# Working through an antibody interface with a lipocalin-like protein

The target is a lipocalin-like domain-containing protein from Flavobacterium: MSCSESDDNSSGSNSQLVNEVKTLMASGNWRVSNYFDDVNETSNYQNFVFRFNPAVNSVSVTGGNITASGTFSVVDSASNDDSISLDADFNLNFSLPAPASLIELSDDWDILSYNNNEVNLIDVSGGNGGTDLLTFTRIP

The starting binder is an antibody Fv: VH: EVQLEESGGGLVTPGGSLRLSCAASGYTPGDPFVSWVRQTPEKRLEWVAFIIAGMNFTSYPDTVKGRFTISRDDAKNTLYLQMSSLQSEDTAMYYCTRGKSVSFKYWGRGTTLTVSS VL: QAVVTQESALTTSPGETVTLTCRSSTGAITDGHYPNWVQEKPDHLFTGLIGAKNNRLAGVPVRFSGSLIGGKAALTITGAQTEDEAIYFCALAYLQTWVFGGGTKLTVL

This is the structural model for those sequences.
Amino acid sequence: MSCSESDDNSSGSNSQLVNEVKTLMASGNWRVSNYFDDVNETSNYQNFVFRFNPAVNSVSVTGGNITASGTFSVVDSASNDDSISLDADFNLNFSLPAPASLIELSDDWDILSYNNNEVNLIDVSGGNGGTDLLTFTRIP
Amino acid sequence: EVQLEESGGGLVTPGGSLRLSCAASGYTPGDPFVSWVRQTPEKRLEWVAFIIAGMNFTSYPDTVKGRFTISRDDAKNTLYLQMSSLQSEDTAMYYCTRGKSVSFKYWGRGTTLTVSS
Amino acid sequence: QAVVTQESALTTSPGETVTLTCRSSTGAITDGHYPNWVQEKPDHLFTGLIGAKNNRLAGVPVRFSGSLIGGKAALTITGAQTEDEAIYFCALAYLQTWVFGGGTKLTVL
Repeated sequence: MSCSESDDNSSGSNSQLVNEVKTLMASGNWRVSNYFDDVNETSNYQNFVFRFNPAVNSVSVTGGNITASGTFSVVDSASNDDSISLDADFNLNFSLPAPASLIELSDDWDILSYNNNEVNLIDVSGGNGGTDLLTFTRIP
Repeated sequence: EVQLEESGGGLVTPGGSLRLSCAASGYTPGDPFVSWVRQTPEKRLEWVAFIIAGMNFTSYPDTVKGRFTISRDDAKNTLYLQMSSLQSEDTAMYYCTRGKSVSFKYWGRGTTLTVSS
Repeated sequence: QAVVTQESALTTSPGETVTLTCRSSTGAITDGHYPNWVQEKPDHLFTGLIGAKNNRLAGVPVRFSGSLIGGKAALTITGAQTEDEAIYFCALAYLQTWVFGGGTKLTVL
């Protein structure tokens, strides 16, 4: 299933979008296929496998000899006038003892687009913070 | 320093096709926000394509949707704009642009497309 | 389609503060329109100055700043210099598309 904001309900009604993304992420294993923060840092995540459980707002990560966990949620976006992203947030939070690379992914991400195999996320900061990009891709 | 160089422009009759290329060099070849922007003979700037490198995200204005396709070759650090069904209104200087944020930071020198009988 | 409107021309003097504005036909501009400012100097020399959410881009002098004022996007040059004589374009995002304004010719006398 593939969805963009242009094909759904008008602005201000996002419950279908939120539920679709939750359902998508709840099944299967996921990897980071793109992470940009000032430079492309995707290689820092090449060994991590993500499993999401939206019912309890959690995400677990395994990779090599590590296991880590964090929180995950998809919620209706407070800003309905964002012209680049869909009206839902994809929230991640990792904290110690998780590795620093996972902690770096912690953010309130805006959803750019998704399909059955891919979720594209963006975070646009003011000042000199720039723009971060994050893509999760389903592992076949 | 980042340098962008467009090529492939020329004279085309209406209904024709042409592919533009944009080669990038310098310290930030991976900057992900990539666009084609054209300047018309009337000196107006018009955005014609947007791609976010590293993910499958492209966007086009209605005026070119279905006729223009943006693509990239990451190994060559090269951006392409495939254009078809060209009309006189497509006559312009075409620029590629690149940035780290949602921005139009770096621009090339441009390549000229003329669509004329 | 949305129309983005800018002053056609402004004149300032070295050392003065000047503000260029950008207006959307759809209503008040917010950070969600991701206002951008681009400078064109002679012989088609384009460079970006301000990116989304008023981000001053790499290498841009601190005298350039972006803001939202009274429902418009604004580019302020604090202490204008003669080399700032140029054409300045704003660009706004709408539904994952972009629209450029007509440009403001700034003369520094």

Binder residues are marked HC (heavy chain) or LC (light chain), and unmarked residues belong to the target. Numbering is sequential along each chain.

The site includes hydrophobic strand residues Phe36, Leu112, Ile122, Val124 and Leu133. Loops contribute Asp38, an acidic stretch from Asp81 to Leu86, and a glycine-rich segment around Gly127. Every complex here is a computed model, and every outcome a prediction rather than a measurement.

## 1. HC N56V and HC F57L

Problem: What happens when these neighbors become aliphatic?

Solution: Predicted binding is reduced. HC Val56 cannot keep asparagine's hydrogen bond to Glu118, and HC Leu57 reaches Leu112 but no longer Ser113. The binder also shifts, and neither change can be blamed alone.

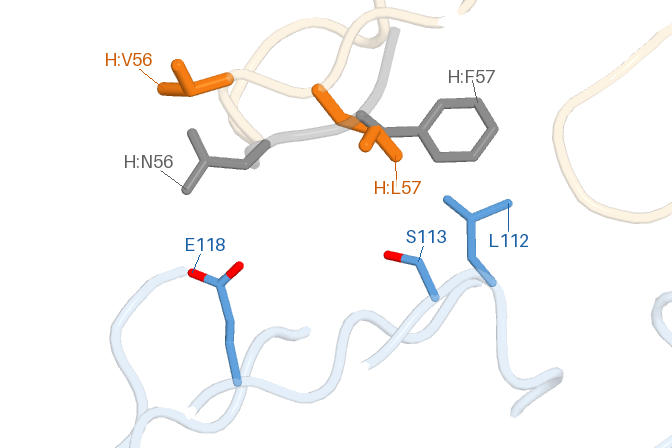
HC F57L and HC N56V near Leu112, Ser113 and Glu118, with old side chains gray, new ones orange and target residues blue. Only one of the repeated predictions is pictured each time, with dashes for its possible hydrogen bonds; a bond that most other predictions lack is treated as absent in the text.

## 2. LC Q96R

Problem: How does arginine compare with glutamine here?

Solution: Computed binding goes up, and the change is kept. LC Arg96 preserves the contacts with Ser83 and Ile84 and adds a hydrogen bond to the Leu112 backbone. Its longer reach probably helps it link loop and strand.

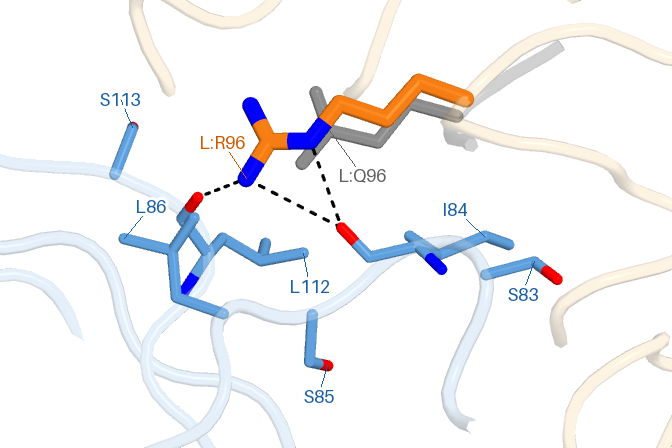
LC Q96R with Ser83, Ile84 and Leu112.

## 3. LC T30I and LC R96G

Problem: What if that arginine becomes glycine, and a threonine becomes isoleucine?

Solution: Predicted binding falls far below the best design so far. No reliable pose emerges, so the new contacts are unknown. LC Thr30 only grazes Asp81, making the loss of the well-connected LC Arg96 the likelier cause.

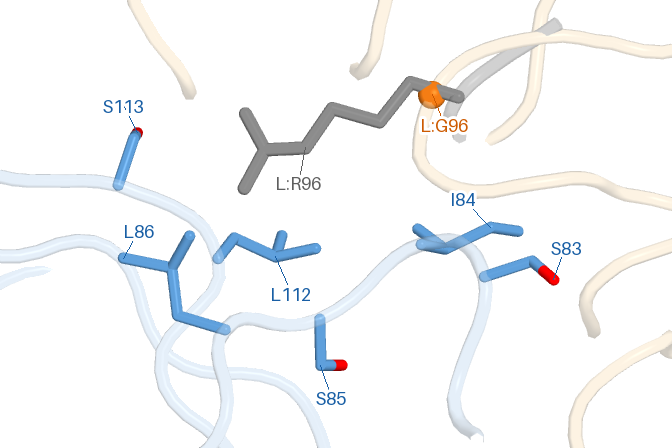
LC R96G, overlaid on the earlier design's pose, near Ser83, Ile84 and Leu112.

## 4. HC N56S and LC A93F

Problem: What follows from shrinking one side chain and enlarging another?

Solution: The variant is predicted to bind much more weakly. HC Ser56 loses the Glu118 hydrogen bond, and LC Phe93 gives up alanine's contacts with Ser83 and Ile84. The binder shifts, perhaps to accommodate the ring.

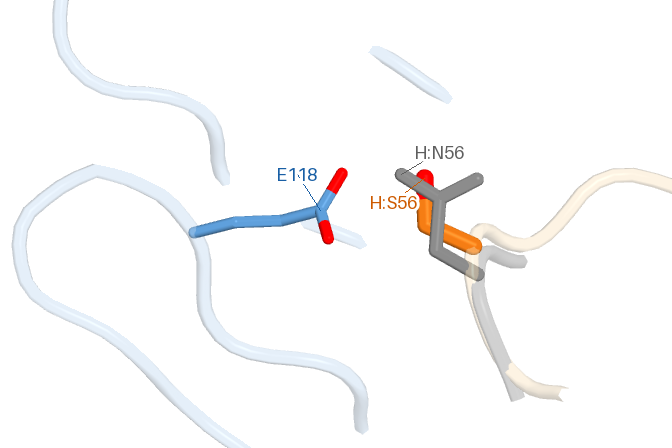
HC N56S beside Glu118.

## 5. HC K100Y

Problem: How does tyrosine fare in place of lysine?

Solution: Computed binding drops sharply. HC Lys100 rests against Phe36 and forms a salt bridge with Asp38. Tyrosine still hydrogen-bonds to Asp38, but loses the charge pairing and the Phe36 contact, which may explain the drop.

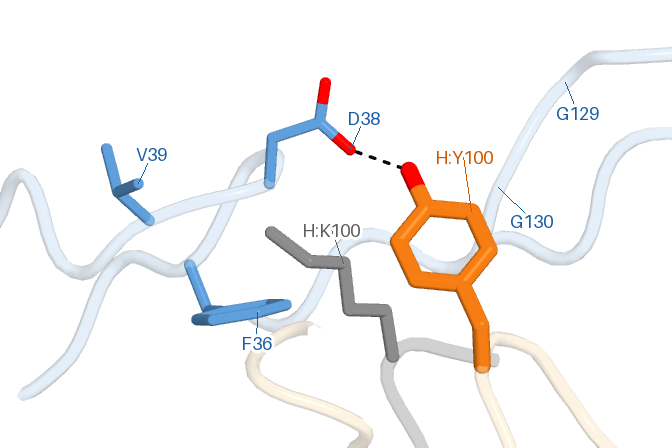
HC K100Y with Phe36, Asp38 and Gly130.

## 6. LC G32Y and LC Y34D

Problem: What do tyrosine and aspartate do beside the acidic loop?

Solution: Predicted binding is reduced. LC Tyr32 keeps glycine's backbone bonds to Ser83 and adds packing. However, LC Asp34 replaces tyrosine's contacts with Asp82, Ile84 and Val124 with a negative charge near Asp82, which probably repels it.

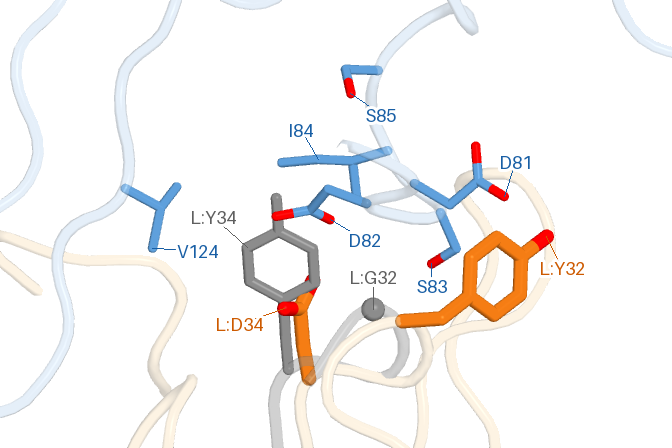
LC G32Y and LC Y34D with Asp82, Ser83, Ile84 and Val124.

## 7. HC I52A, LC N54F, LC N55L and LC L95D

Problem: How do these changes across three loops add up?

Solution: Computed binding goes down. HC Ala52 loses isoleucine's contact with Leu133, and LC Leu55 loses asparagine's hydrogen bond to the Gly129 backbone; either could matter. LC position 54 still lacks a lasting contact, while LC Asp95 retains the backbone bond to Ser83.

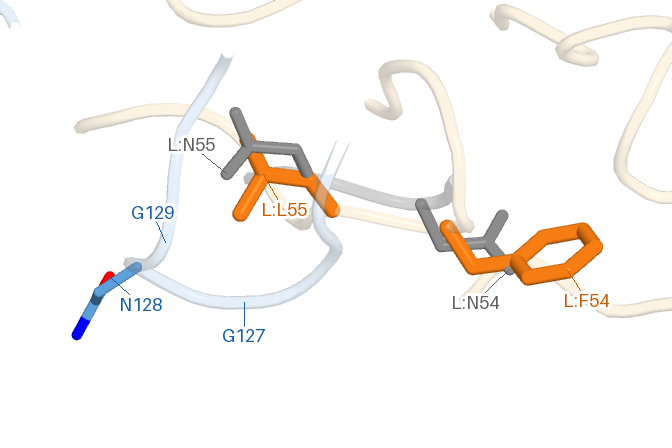
LC N55L and LC N54F with Gly127, Asn128 and Gly129.

## 8. HC G54R and LC G32L

Problem: What happens when two glycines gain side chains?

Solution: Predicted binding is greatly reduced. The glycines make backbone hydrogen bonds to Asn34 and Ser83, respectively. The variant cannot be placed reliably, so contacts cannot explain the result.

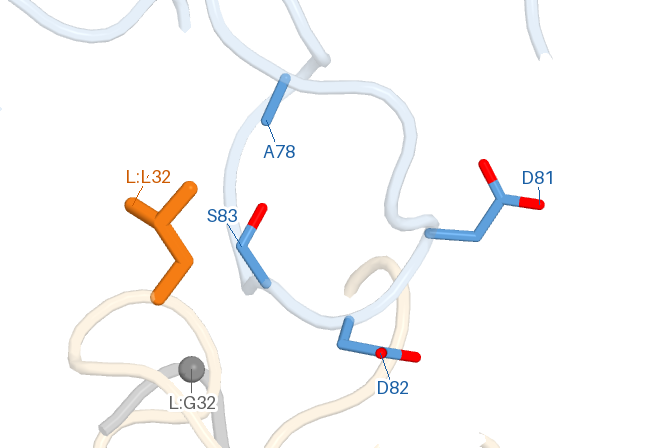
LC G32L near Asp81, Asp82 and Ser83.

## 9. HC P32I, HC V102I, LC A52S and LC Y94V

Problem: What comes of introducing two isoleucines, a serine and a valine?

Solution: The variant is predicted to bind more tightly, and all four changes carry forward. HC Ile32 keeps proline's contacts with Phe36 and Leu133 and adds Thr131. HC Ile102 settles against Ile84, which valine only brushes. Both LC positions remain marginal contacts. Fuller hydrophobic packing may outweigh losses elsewhere, including the bond from HC Asn56 to Glu118, but no change is tested alone.

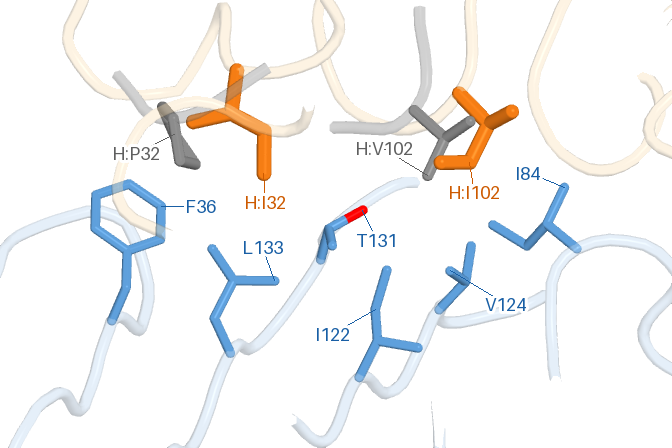
HC P32I and HC V102I with Phe36, Ile84, Thr131 and Leu133.

## 10. HC I52D and LC Y34R

Problem: How does the interface respond to two new charges?

Solution: Computed binding goes down steeply, and the pose is uncertain. HC Ile52 touches Leu133, while LC Tyr34 lies against Ile84 and Val124. Burying charges against such nonpolar residues is probably costly.

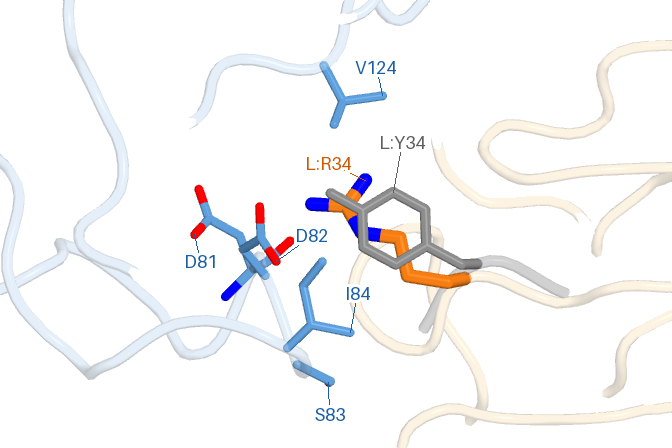
LC Y34R, overlaid on the earlier design's pose, near Asp82, Ile84 and Val124.

## 11. LC Y34R and LC N55K

Problem: What if the same arginine comes with a lysine instead?

Solution: Predicted binding is greatly reduced. LC Arg34 forms salt bridges with Asp82 and Asp110, and LC Lys55 turns a glancing contact with Gly129 into a hydrogen bond to its backbone. These gains apparently cannot replace tyrosine's packing.

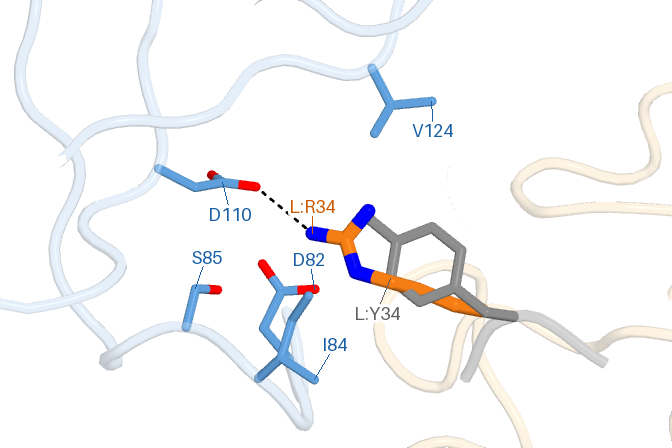
LC Y34R with Asp82, Ile84, Asp110 and Val124.

## 12. HC I52F and LC L95G

Problem: What is the effect of adding a ring and removing a leucine side chain?

Solution: Predicted binding is improved, making this the best design so far. Where isoleucine meets only Leu133, HC Phe52 also reaches Ile84, Leu112 and Ile122. LC Gly95, like leucine, just skims Ser83. The ring filling a hydrophobic patch is a plausible explanation, though the changes are not separated.

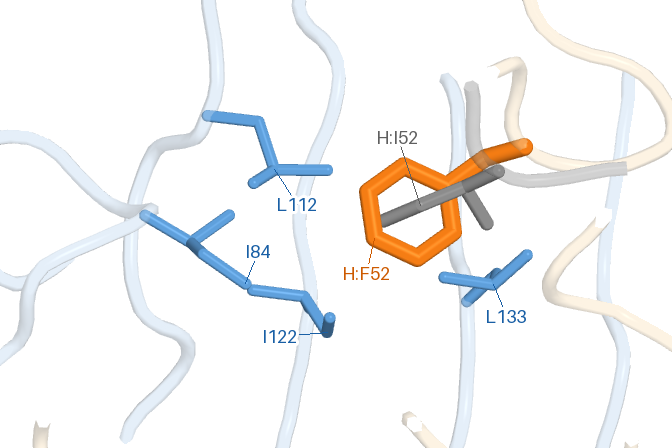
HC I52F with Ile84, Leu112, Ile122 and Leu133.

## 13. HC M55H

Problem: How does histidine compare with methionine on the strands?

Solution: The variant is predicted to bind far more weakly. HC Met55 lies across Leu112, Asn120 and Leu133. Histidine hydrogen-bonds to Asn120 but leaves both leucines, suggesting that flexible, nonpolar coverage matters more here.

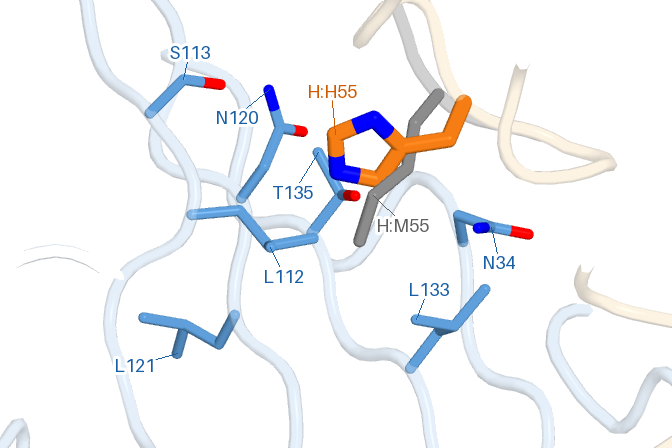
HC M55H with Leu112, Asn120 and Leu133.

## 14. LC Y34L

Problem: What does leucine do in this tyrosine's place?

Solution: Computed binding falls sharply. LC Leu34 still touches Asp82 and Ile84, but loses the Asp82 hydrogen bond and the Val124 contact. Hydrophobicity alone seems insufficient at this position.

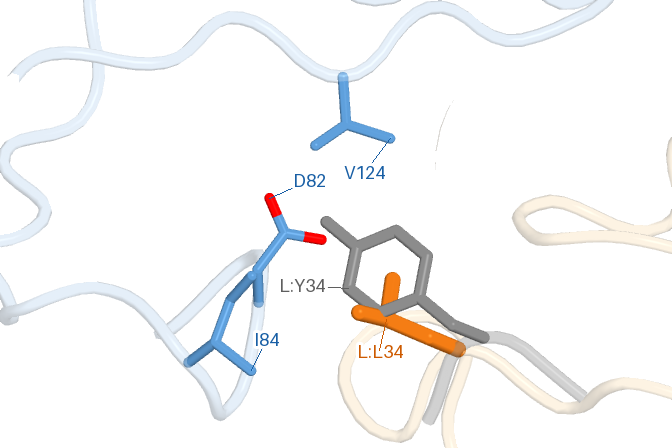
LC Y34L with Asp82, Ile84 and Val124.

## 15. HC G54L and LC A93L

Problem: What happens when two small residues become leucines?

Solution: Predicted binding is reduced. Both keep their backbone hydrogen bonds and add packing, HC Leu54 against Phe36 and Asn40, and LC Leu93 against Ser83. However, HC Ala53 loses Asn34 and Phe36, and LC Gly32 loses a bond to Ser83, so the bulk may displace neighbors.

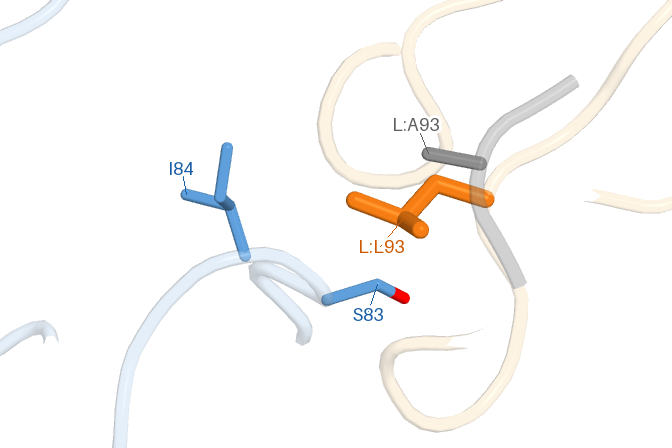
LC A93L with Ser83 and Ile84.

## 16. LC G32A, LC Y34H, LC K53D and LC N55H

Problem: How do these light-chain changes fare together?

Solution: Computed binding goes down by a wide margin. LC His34 lacks tyrosine's bond to Asp82, and LC Asp53 loses most of lysine's contact with Val124. These losses may outweigh new packing by LC Ala32 against Asp81 and Asp82. LC His55 bonds to the backbone of Gly129 instead of Gly127.

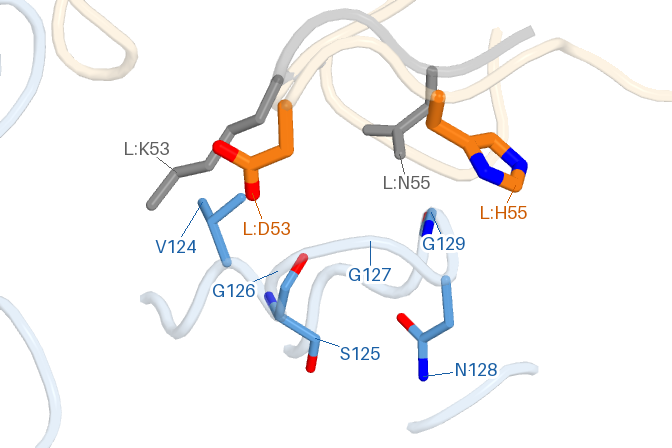
LC N55H and LC K53D beside Val124 through Gly129.

## What this target wants

The best design overall is variant 12: VH: EVQLEESGGGLVTPGGSLRLSCAASGYTPGDIFVSWVRQTPEKRLEWVAFIFAGMNFTSYPDTVKGRFTISRDDAKNTLYLQMSSLQSEDTAMYYCTRGKSISFKYWGRGTTLTVSS VL: QAVVTQESALTTSPGETVTLTCRSSTGAITDGHYPNWVQEKPDHLFTGLIGSKNNRLAGVPVRFSGSLIGGKAALTITGAQTEDEAIYFCALAVGRTWVFGGGTKLTVL

It carries HC P32I, HC I52F, HC V102I, LC A52S, LC Y94V, LC L95G and LC Q96R. It is predicted to bind much more tightly than the start, with a confidently modeled interface.

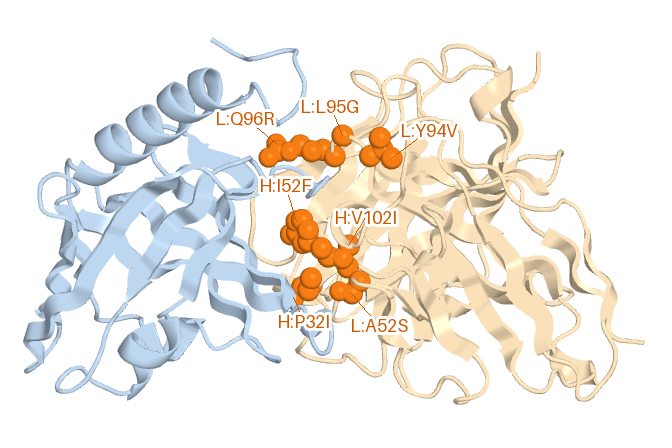
The whole final complex, with the target pale blue, the binder pale orange and side chains that differ from the start as orange spheres.

The predictions favor generous nonpolar packing from the heavy chain. HC Ile32, HC Phe52, HC Met55 and HC Phe57 together cover Phe36, Leu112, Ile122 and Leu133, while HC Ile102 meets Ile84.

At the acidic loop, they favor side chains that both pack and hydrogen-bond. LC Tyr34 offers a ring and a hydroxyl, and every variant replacing it fares worse. The long LC Arg96 reaches the backbones of Ile84 and Leu112. Small LC Gly32 and LC Ala93 hold Ser83 through their backbones, as HC Gly54 holds Asn34.

The predictions discourage trading packing for polar contacts at HC position 55 or LC position 34. They also favor lysine over tyrosine at HC position 100, although it is not among the final design's main contacts. More tentatively, since the evidence comes from combined changes, they discourage small or charged residues at HC position 52 and bulk at HC position 54 or LC positions 32 and 93.